Biochemist: The target is large ribosomal subunit protein uL23 from Caldivirga maquilingensis.

Target sequence: MSTQPIITRFVLTEKAIRLAEKENTLTIVVPRSVNKKVIKDYVEKAYKVKVIDVRTLITMEGEKKAYVRLSSENNAIELLTNLGLL

Starting minibinder: GKLSKKEFEALKEFARQARAETRGTVQIIRSFSTIEAQKRLARKVIIGSKNQKTRIENALKEAGSPEAIALLETYRKLHEEKMAALRKLLQ

This is the structural model for those sequences.
């Protein structure tokens, strides 16, 4: 196993799902110590997708939220359904 | 190839999660602000799930134990129930 699990949870609010539909973007929560390169590498290897951009922010609750945009070769909604999240 | 022990345990976990997530998926869709948004998401989930049936059927062809077969049949049934629930939202 070349990557360690880093995703605390997927965010599945209406706003997050609309980002997946319209911008091919996953919204996830990760530990604060995890940087963009680790997120990109984990997501690409764990889910066999290509990541073209990762943006992060710290929420008011102190969590690190990440927006992970997938290449057009991949479909974020399809990934969520394959994972059993939708 | 036959399912590895790790692949079997992962599929077992997905089968249990799929039952819980069918209710969760419908609840997520129903939380959307308009019926049009709910139907749009339901259609996208149905489309995004079409590989699941093939994955389950391929795994059944390679299953070597009654326990693996039973879990895969349970997962297939849960998948079909989820699709039926989503199609009902489109009515």
């Amino acid at each position: 196993m070349s990557t360690q699990p880093i995703i605390t949870r997927f965010v599945l609010t209406e706003k997050a799902i609309r980002l997946a539909e319209k911008e091919n973007t996953l919204t996830i929560v990760v530990p604060r110590s995890v940087n963009k390169k680790v997120i990109k590498d984990y997501v690409e290897k764990a889910y066999k997708v290509k990541v073209i951009d990762v943006r992060t922010l710290i929420t008011m609750e102190g969590e690190k939220k990440a927006y992970v945009r997938l290449s057009s070769e991949n479909n974020a909604i399809e990934l969520l359904t394959n994972l059993g999240l939708l | 190839g036959k399912l590895s022990k790790k692949e079997f345990e992962a599929l077992k976990e997905f089968a249990r999660q799929a039952r819980a997530e069918t209710r969760g998926t419908v609840q997520i869709i129903r939380s959307f602000s308009t019926i049009e948004a709910q139907k749009r998401l339901a259609r996208k989930v149905i489309i995004g799930s079409k590989n699941q049936k093939t994955r389950i059927e391929n795994a059944l062809k390679e299953a070597g134990s009654p326990e693996a077969i039973a879990l895969l049949e349970t997962y297939r049934k849960l998948h079909e129930e989820k699709m039926a629930a989503l199609r009902k939202l489109l009515q």

Structural biologist: All the structures and outcomes here are computed predictions, unverified by measurement.

Biochemist: In the starting binder, our reference, Ser33's backbone hydrogen-bonds to target Glu14, and Lys44 lies against target Glu21. True or false: S33G+K44R and the reference bind about equally?

Structural biologist: False; the mutant is predicted to bind worse. It has no reliable docked position, so contacts can't explain why, and neither mutation can be singled out.

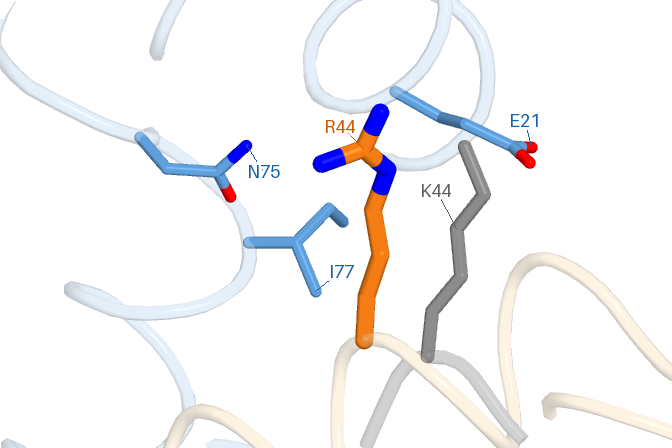
K44R near target Glu21, Asn75 and Ile77, with the old side chain gray, the new one orange and target residues blue. Each close-up shows one of several predicted models, with close polar atoms joined by dashes; only those that persist from model to model count as bonds in the text.

Biochemist: Binder loop residue Phe32 rests on target Glu14 and Ile17. Would F32L improve our hit?

Structural biologist: No, it's a lateral change in the predictions, so the reference stays. Leucine loses Ile17 but keeps Glu14, which seems sufficient.

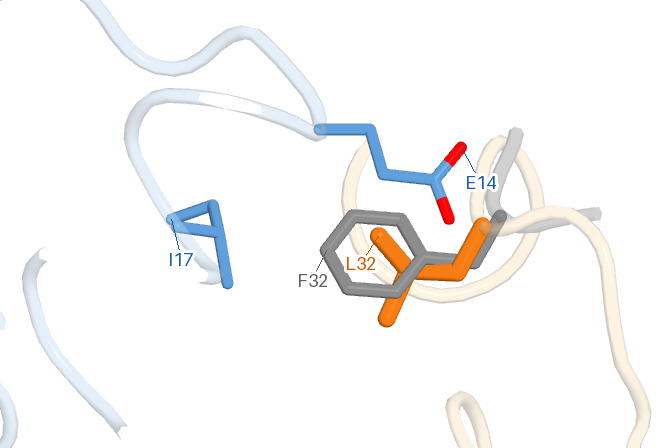
F32L with target Glu14 and Ile17.

Biochemist: Gly48, in the binder's second helix, only grazes target Glu78, Thr81 and Asn82. Is binding lower or higher after G48A?

Structural biologist: Predicted binding is far higher, and this becomes the reference. Alanine's methyl settles against Glu78 and Thr81, probably filling a gap while steadying the helix.

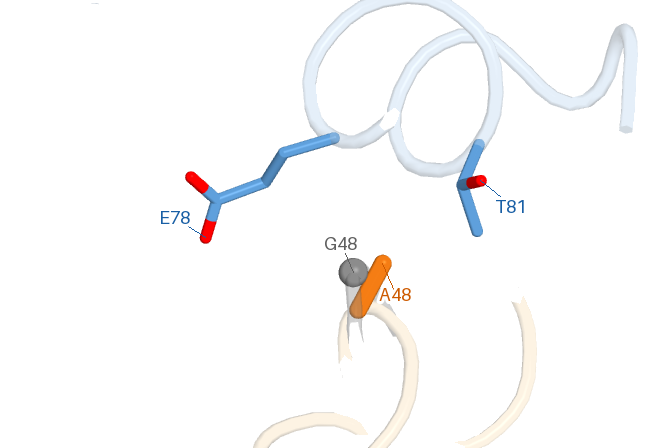
G48A with target Glu78 and Thr81.

Biochemist: Binder Arg40 forms a salt bridge with target Glu21, but sits near the target's positive Arg18. I claim R40Y binds about as well as the reference.

Structural biologist: False; it's expected to bind worse. Tyrosine touches and hydrogen-bonds to Glu21, which probably can't replace the charge pairing. Binder Ala48 also loses target Thr81.

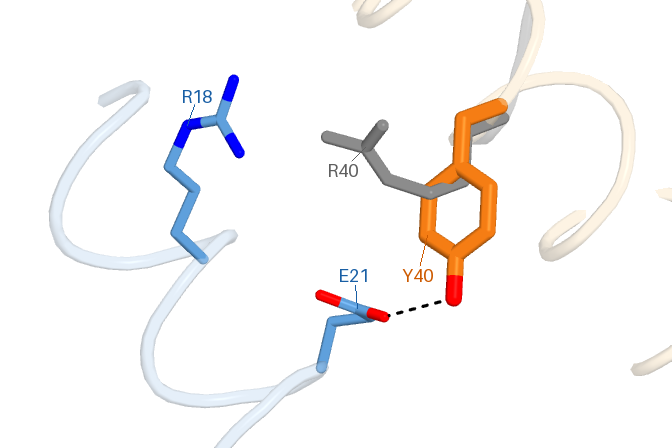
R40Y with target Arg18 and Glu21.

Biochemist: Lys82, in the binder's third helix, hydrogen-bonds to the backbone of target Leu86. Would switching to K82I help?

Structural biologist: No, it's a large predicted setback, with no dependable placement on the target. Isoleucine's side chain can't donate that bond, which may anchor the end of the target chain.

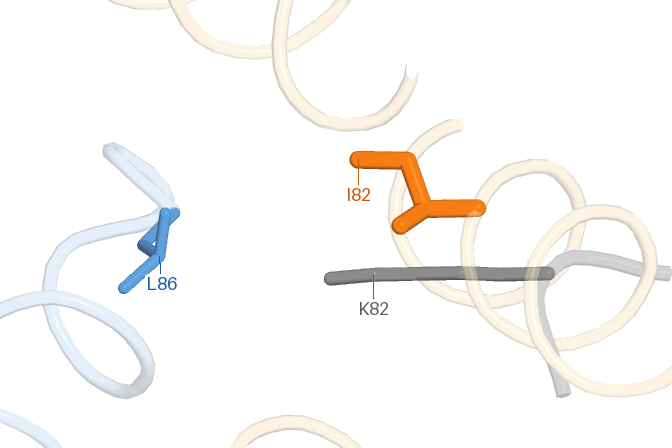
K82I with target Leu86.

Biochemist: Arg16, in the binder's first helix, skims target Asn82, Leu83 and Gly84. Does R16N lower or raise binding?

Structural biologist: Neither; computed binding is essentially the same, and we keep arginine. Asparagine makes no lasting contact, suggesting those glancing touches contribute little.

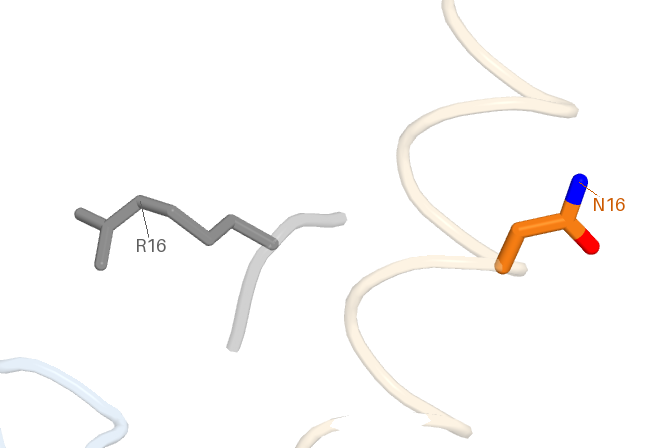
R16N, with the old binder laid onto the new pose and no target residue close enough to draw.

Biochemist: Binder Leu41 sits against target Ile17, and binder Val45 against target Leu86. True or false: L41G+V45W roughly matches the reference?

Structural biologist: False; predicted binding is far worse, and no convincing complex emerges. Glycine may leave a hole in the nonpolar surface, or tryptophan may crowd it; their effects can't be separated.

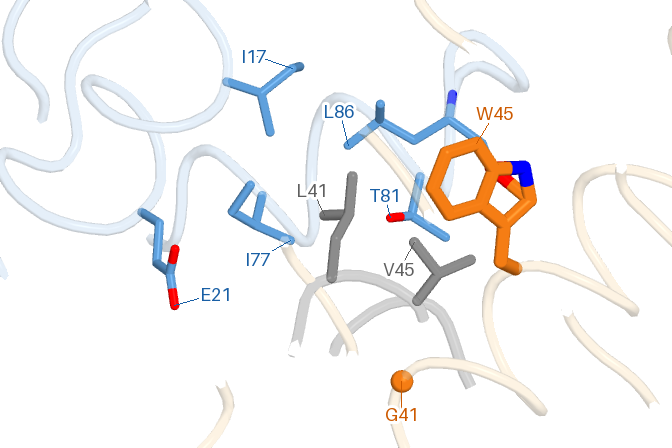
L41G+V45W with target Ile17, Glu21, Ile77, Thr81 and Leu86.

Biochemist: In this reference, binder Lys44 both lies against target Glu21 and forms a salt bridge with it. Would K44Y be an improvement?

Structural biologist: No, a predicted setback. Tyrosine contacts target Glu21 and Ile77, but the salt bridge goes, and binder Ala48 loses target Thr81. The ring apparently can't make up for those losses.

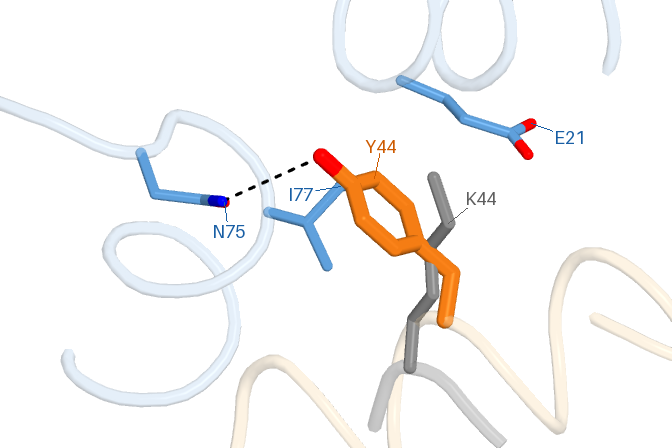
K44Y with target Glu21, Asn75 and Ile77.

Biochemist: Back to binder Arg40, which pairs with target Glu21. Is binding lower or higher after R40I?

Structural biologist: Lower, as modelled. Isoleucine hardly reaches Glu21, although binder Ala20 gains contact with target Leu86. As with tyrosine here, losing the positive charge is the likely cost.

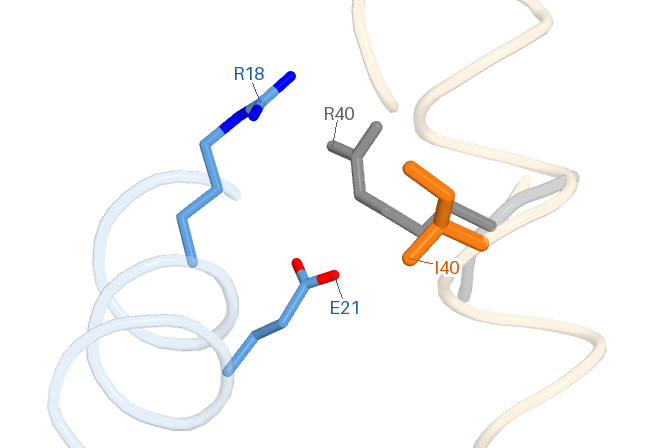
R40I with target Arg18 and Glu21.

Biochemist: L41F enlarges the binder leucine that meets target Ile17. My claim is that binding stays about equal.

Structural biologist: False; it's predicted to be far worse, without a trustworthy binding arrangement. Phenylalanine is still nonpolar, so its broad, rigid ring is probably the problem.

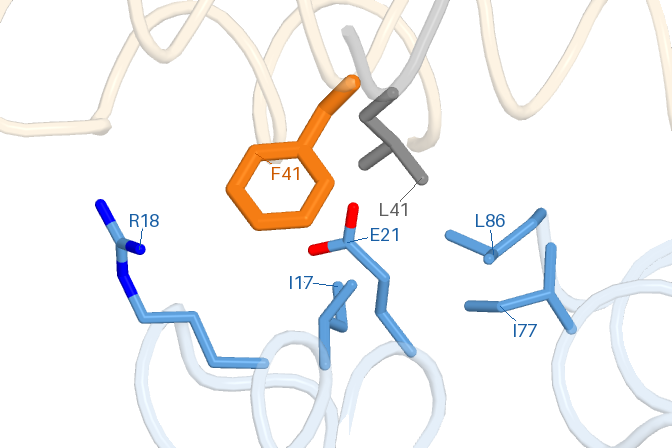
L41F with target Ile17, Arg18, Glu21, Ile77 and Leu86.

Biochemist: Binder Thr25 nestles against target Leu86 and hydrogen-bonds to its backbone. Would T25N improve our hit?

Structural biologist: No, the predictions show a setback. Asparagine still touches Leu86 but bonds to the backbone of target Gly84 instead, while binder Ile28 loses Leu86. The target's tail may be seated less snugly.

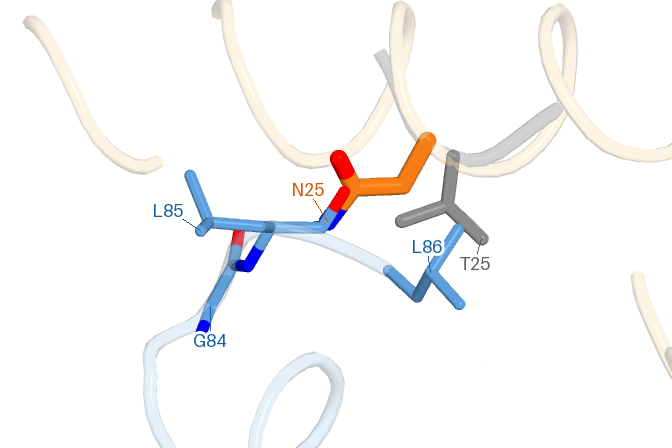
T25N with target Gly84, Leu85 and Leu86.

Biochemist: Binder Ile28 contacts target Leu12 and Leu86, and binder Ala48 contacts target Glu78 and Thr81. Is binding lower or higher with I28E+A48M?

Structural biologist: It's expected to be lower. Glutamate finds no steady partner, while methionine meets target Asn75, Ile77 and Glu78 but misses Thr81. A charge probably suits those leucines poorly, though either mutation could be responsible.

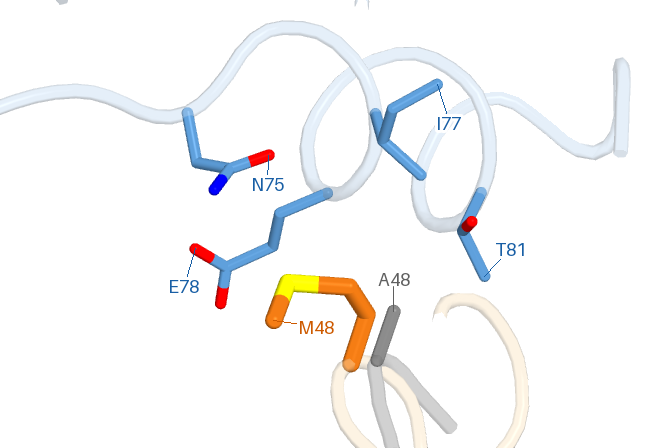
A48M with target Asn75, Ile77, Glu78 and Thr81.

Biochemist: F32V shrinks the binder side chain lying on target Glu14 and Ile17. True or false: mutant and reference bind about equally?

Structural biologist: False; modelled binding is worse. Valine only brushes both residues, although binder Ile28 picks up Ile17. Unlike leucine, it seems too short to rest on Glu14.

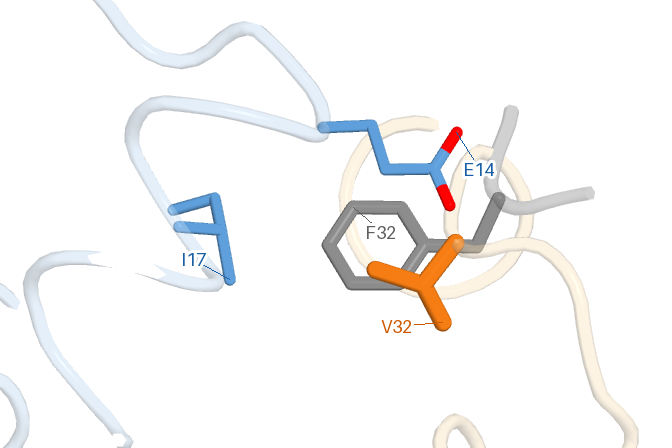
F32V with target Glu14 and Ile17.

Biochemist: Binder Phe32 touches target Glu14 and Ile17, while His79, in the binder's third helix, has no stable target contact. Would swapping to F32L+H79A help?

Structural biologist: Yes, it's a predicted improvement and the new reference. Leu32 keeps Glu14, and Ala79 stays off the target. Binder Lys44 gains target Ile77, and binder Gln52 hydrogen-bonds to target Asn82 and the backbone of Thr81. F32L alone is neutral in the starting design, so H79A or the combination may adjust how the helices sit.

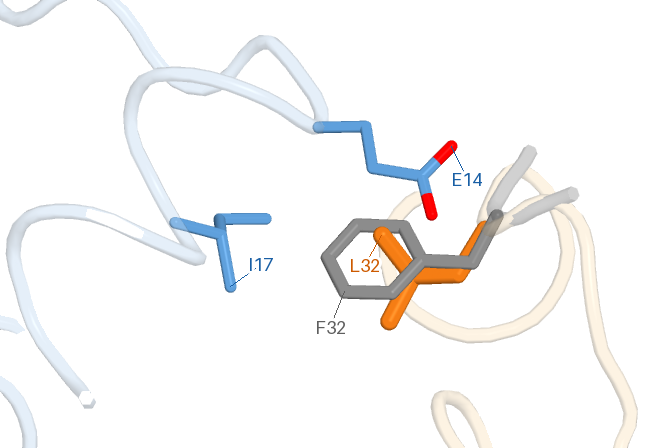
F32L with target Glu14 and Ile17.

Biochemist: Binder Leu41 now touches both Ile17 and Ile77 of the target. Is binding lower or higher after L41F in this setting?

Structural biologist: Far lower in the predictions, again with no credible docking. The same result in two backgrounds suggests there is too little room for the ring.

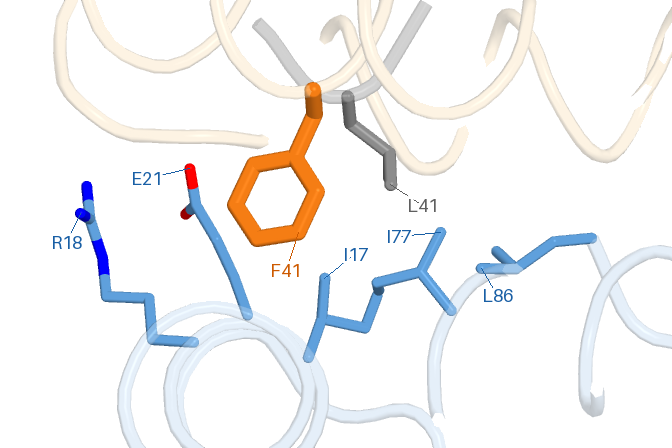
L41F with target Ile17, Arg18, Glu21, Ile77 and Leu86.

Biochemist: Binder Ser49 just brushes target Thr81. I claim S49V leaves binding about the same.

Structural biologist: False; it's predicted to bind better and becomes the reference. Valine also only grazes Thr81, so the contacts don't explain the gain.

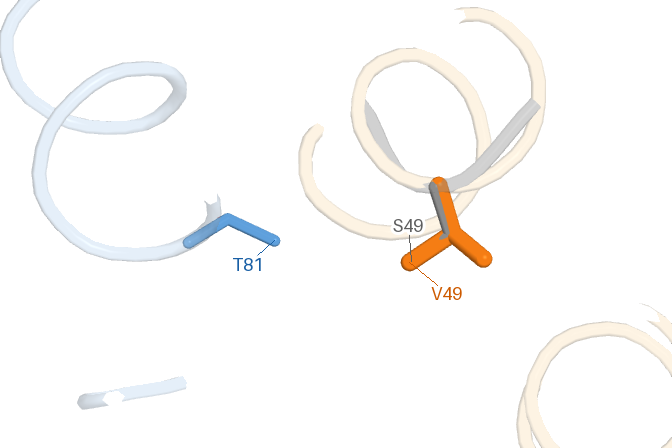
S49V with target Thr81.

Biochemist: In this reference, binder Thr25 leans on target Leu86 without a steady hydrogen bond. Would T25I improve our hit?

Structural biologist: No, a computed setback. Isoleucine keeps Leu86, but binder Ala20 loses it. Since asparagine also falls short, threonine's compact shape may matter alongside its hydroxyl.

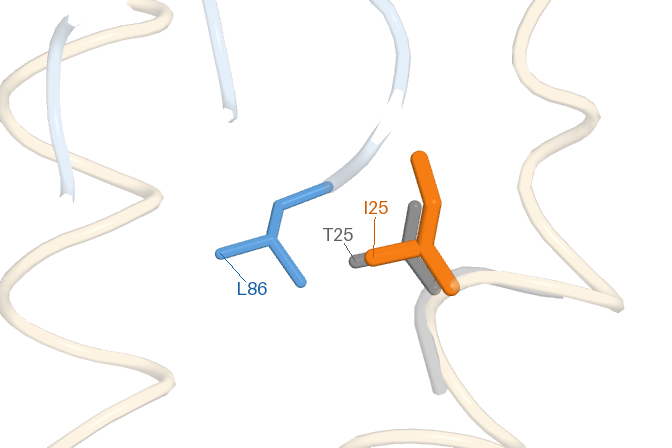
T25I with target Leu86.

Biochemist: Ile47 and Tyr75, in the binder's second and third helices, make no consistent target contact. Is binding lower or higher after I47K+Y75K?

Structural biologist: Higher, as predicted, so both are kept. Neither lysine engages the target steadily. The binder's own Glu21 gains target Gly84, and its Ile28 gains target Leu12, while binder Arg16, Gln17 and Ala20 lose contacts with target Leu83, Asn82 and Gly84, respectively. The benefit looks indirect and can't be assigned to either mutation.

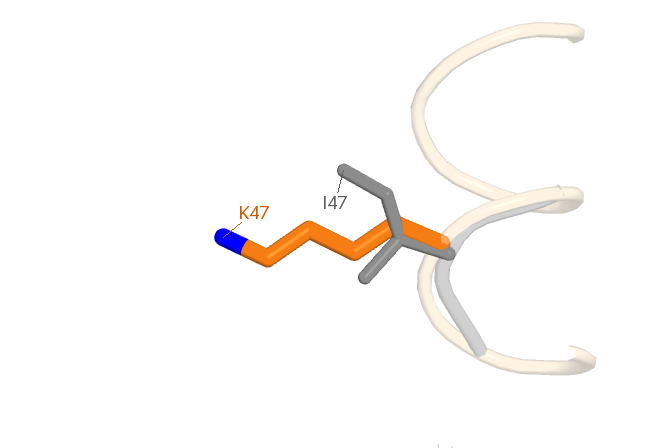
I47K, with no target residue close enough to draw.

Biochemist: Which design ranks best overall?

Structural biologist: The one carrying F32L+I47K+G48A+S49V+Y75K+H79A. It's predicted to bind far better than the start, with a confidently modelled interface.

Its sequence is: GKLSKKEFEALKEFARQARAETRGTVQIIRSLSTIEAQKRLARKVIKAVKNQKTRIENALKEAGSPEAIALLETKRKLAEEKMAALRKLLQ

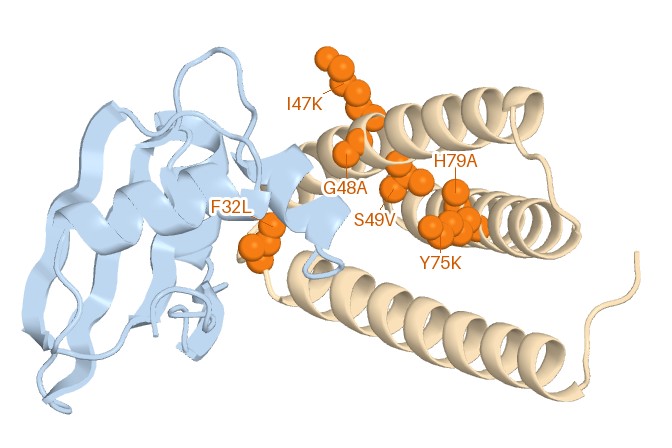
The whole final complex, target pale blue and binder pale orange, with side chains that differ from the start as orange spheres.

Biochemist: What does this target want from a binder?

Structural biologist: The predictions favor a closely fitted nonpolar center, with binder Ile28, Leu41 and Val45 together covering target Leu12, Ile17, Ile77 and Leu86. Alanine at binder position 48, against target Glu78 and Thr81, gives the clearest single gain. Position 32 needs the reach of leucine or phenylalanine to meet target Glu14.

Around that center, they favor positive side chains, binder Arg40 and Lys44, beside target Glu21, and hydrogen-bond donors, binder Thr25 and Lys82, at the backbone of target Leu86. Binder Ser33, Asn51 and Gln52 add hydrogen bonds to target Glu14, Glu78 and Asn82, respectively. Positions with little or no target contact can matter too.

In the binder, the predictions argue most strongly against phenylalanine at 41, isoleucine at 82 and glycine at 48. They also disfavor removing the charge at 40 or 44, shortening 32 to valine, and replacing Thr25 with something larger.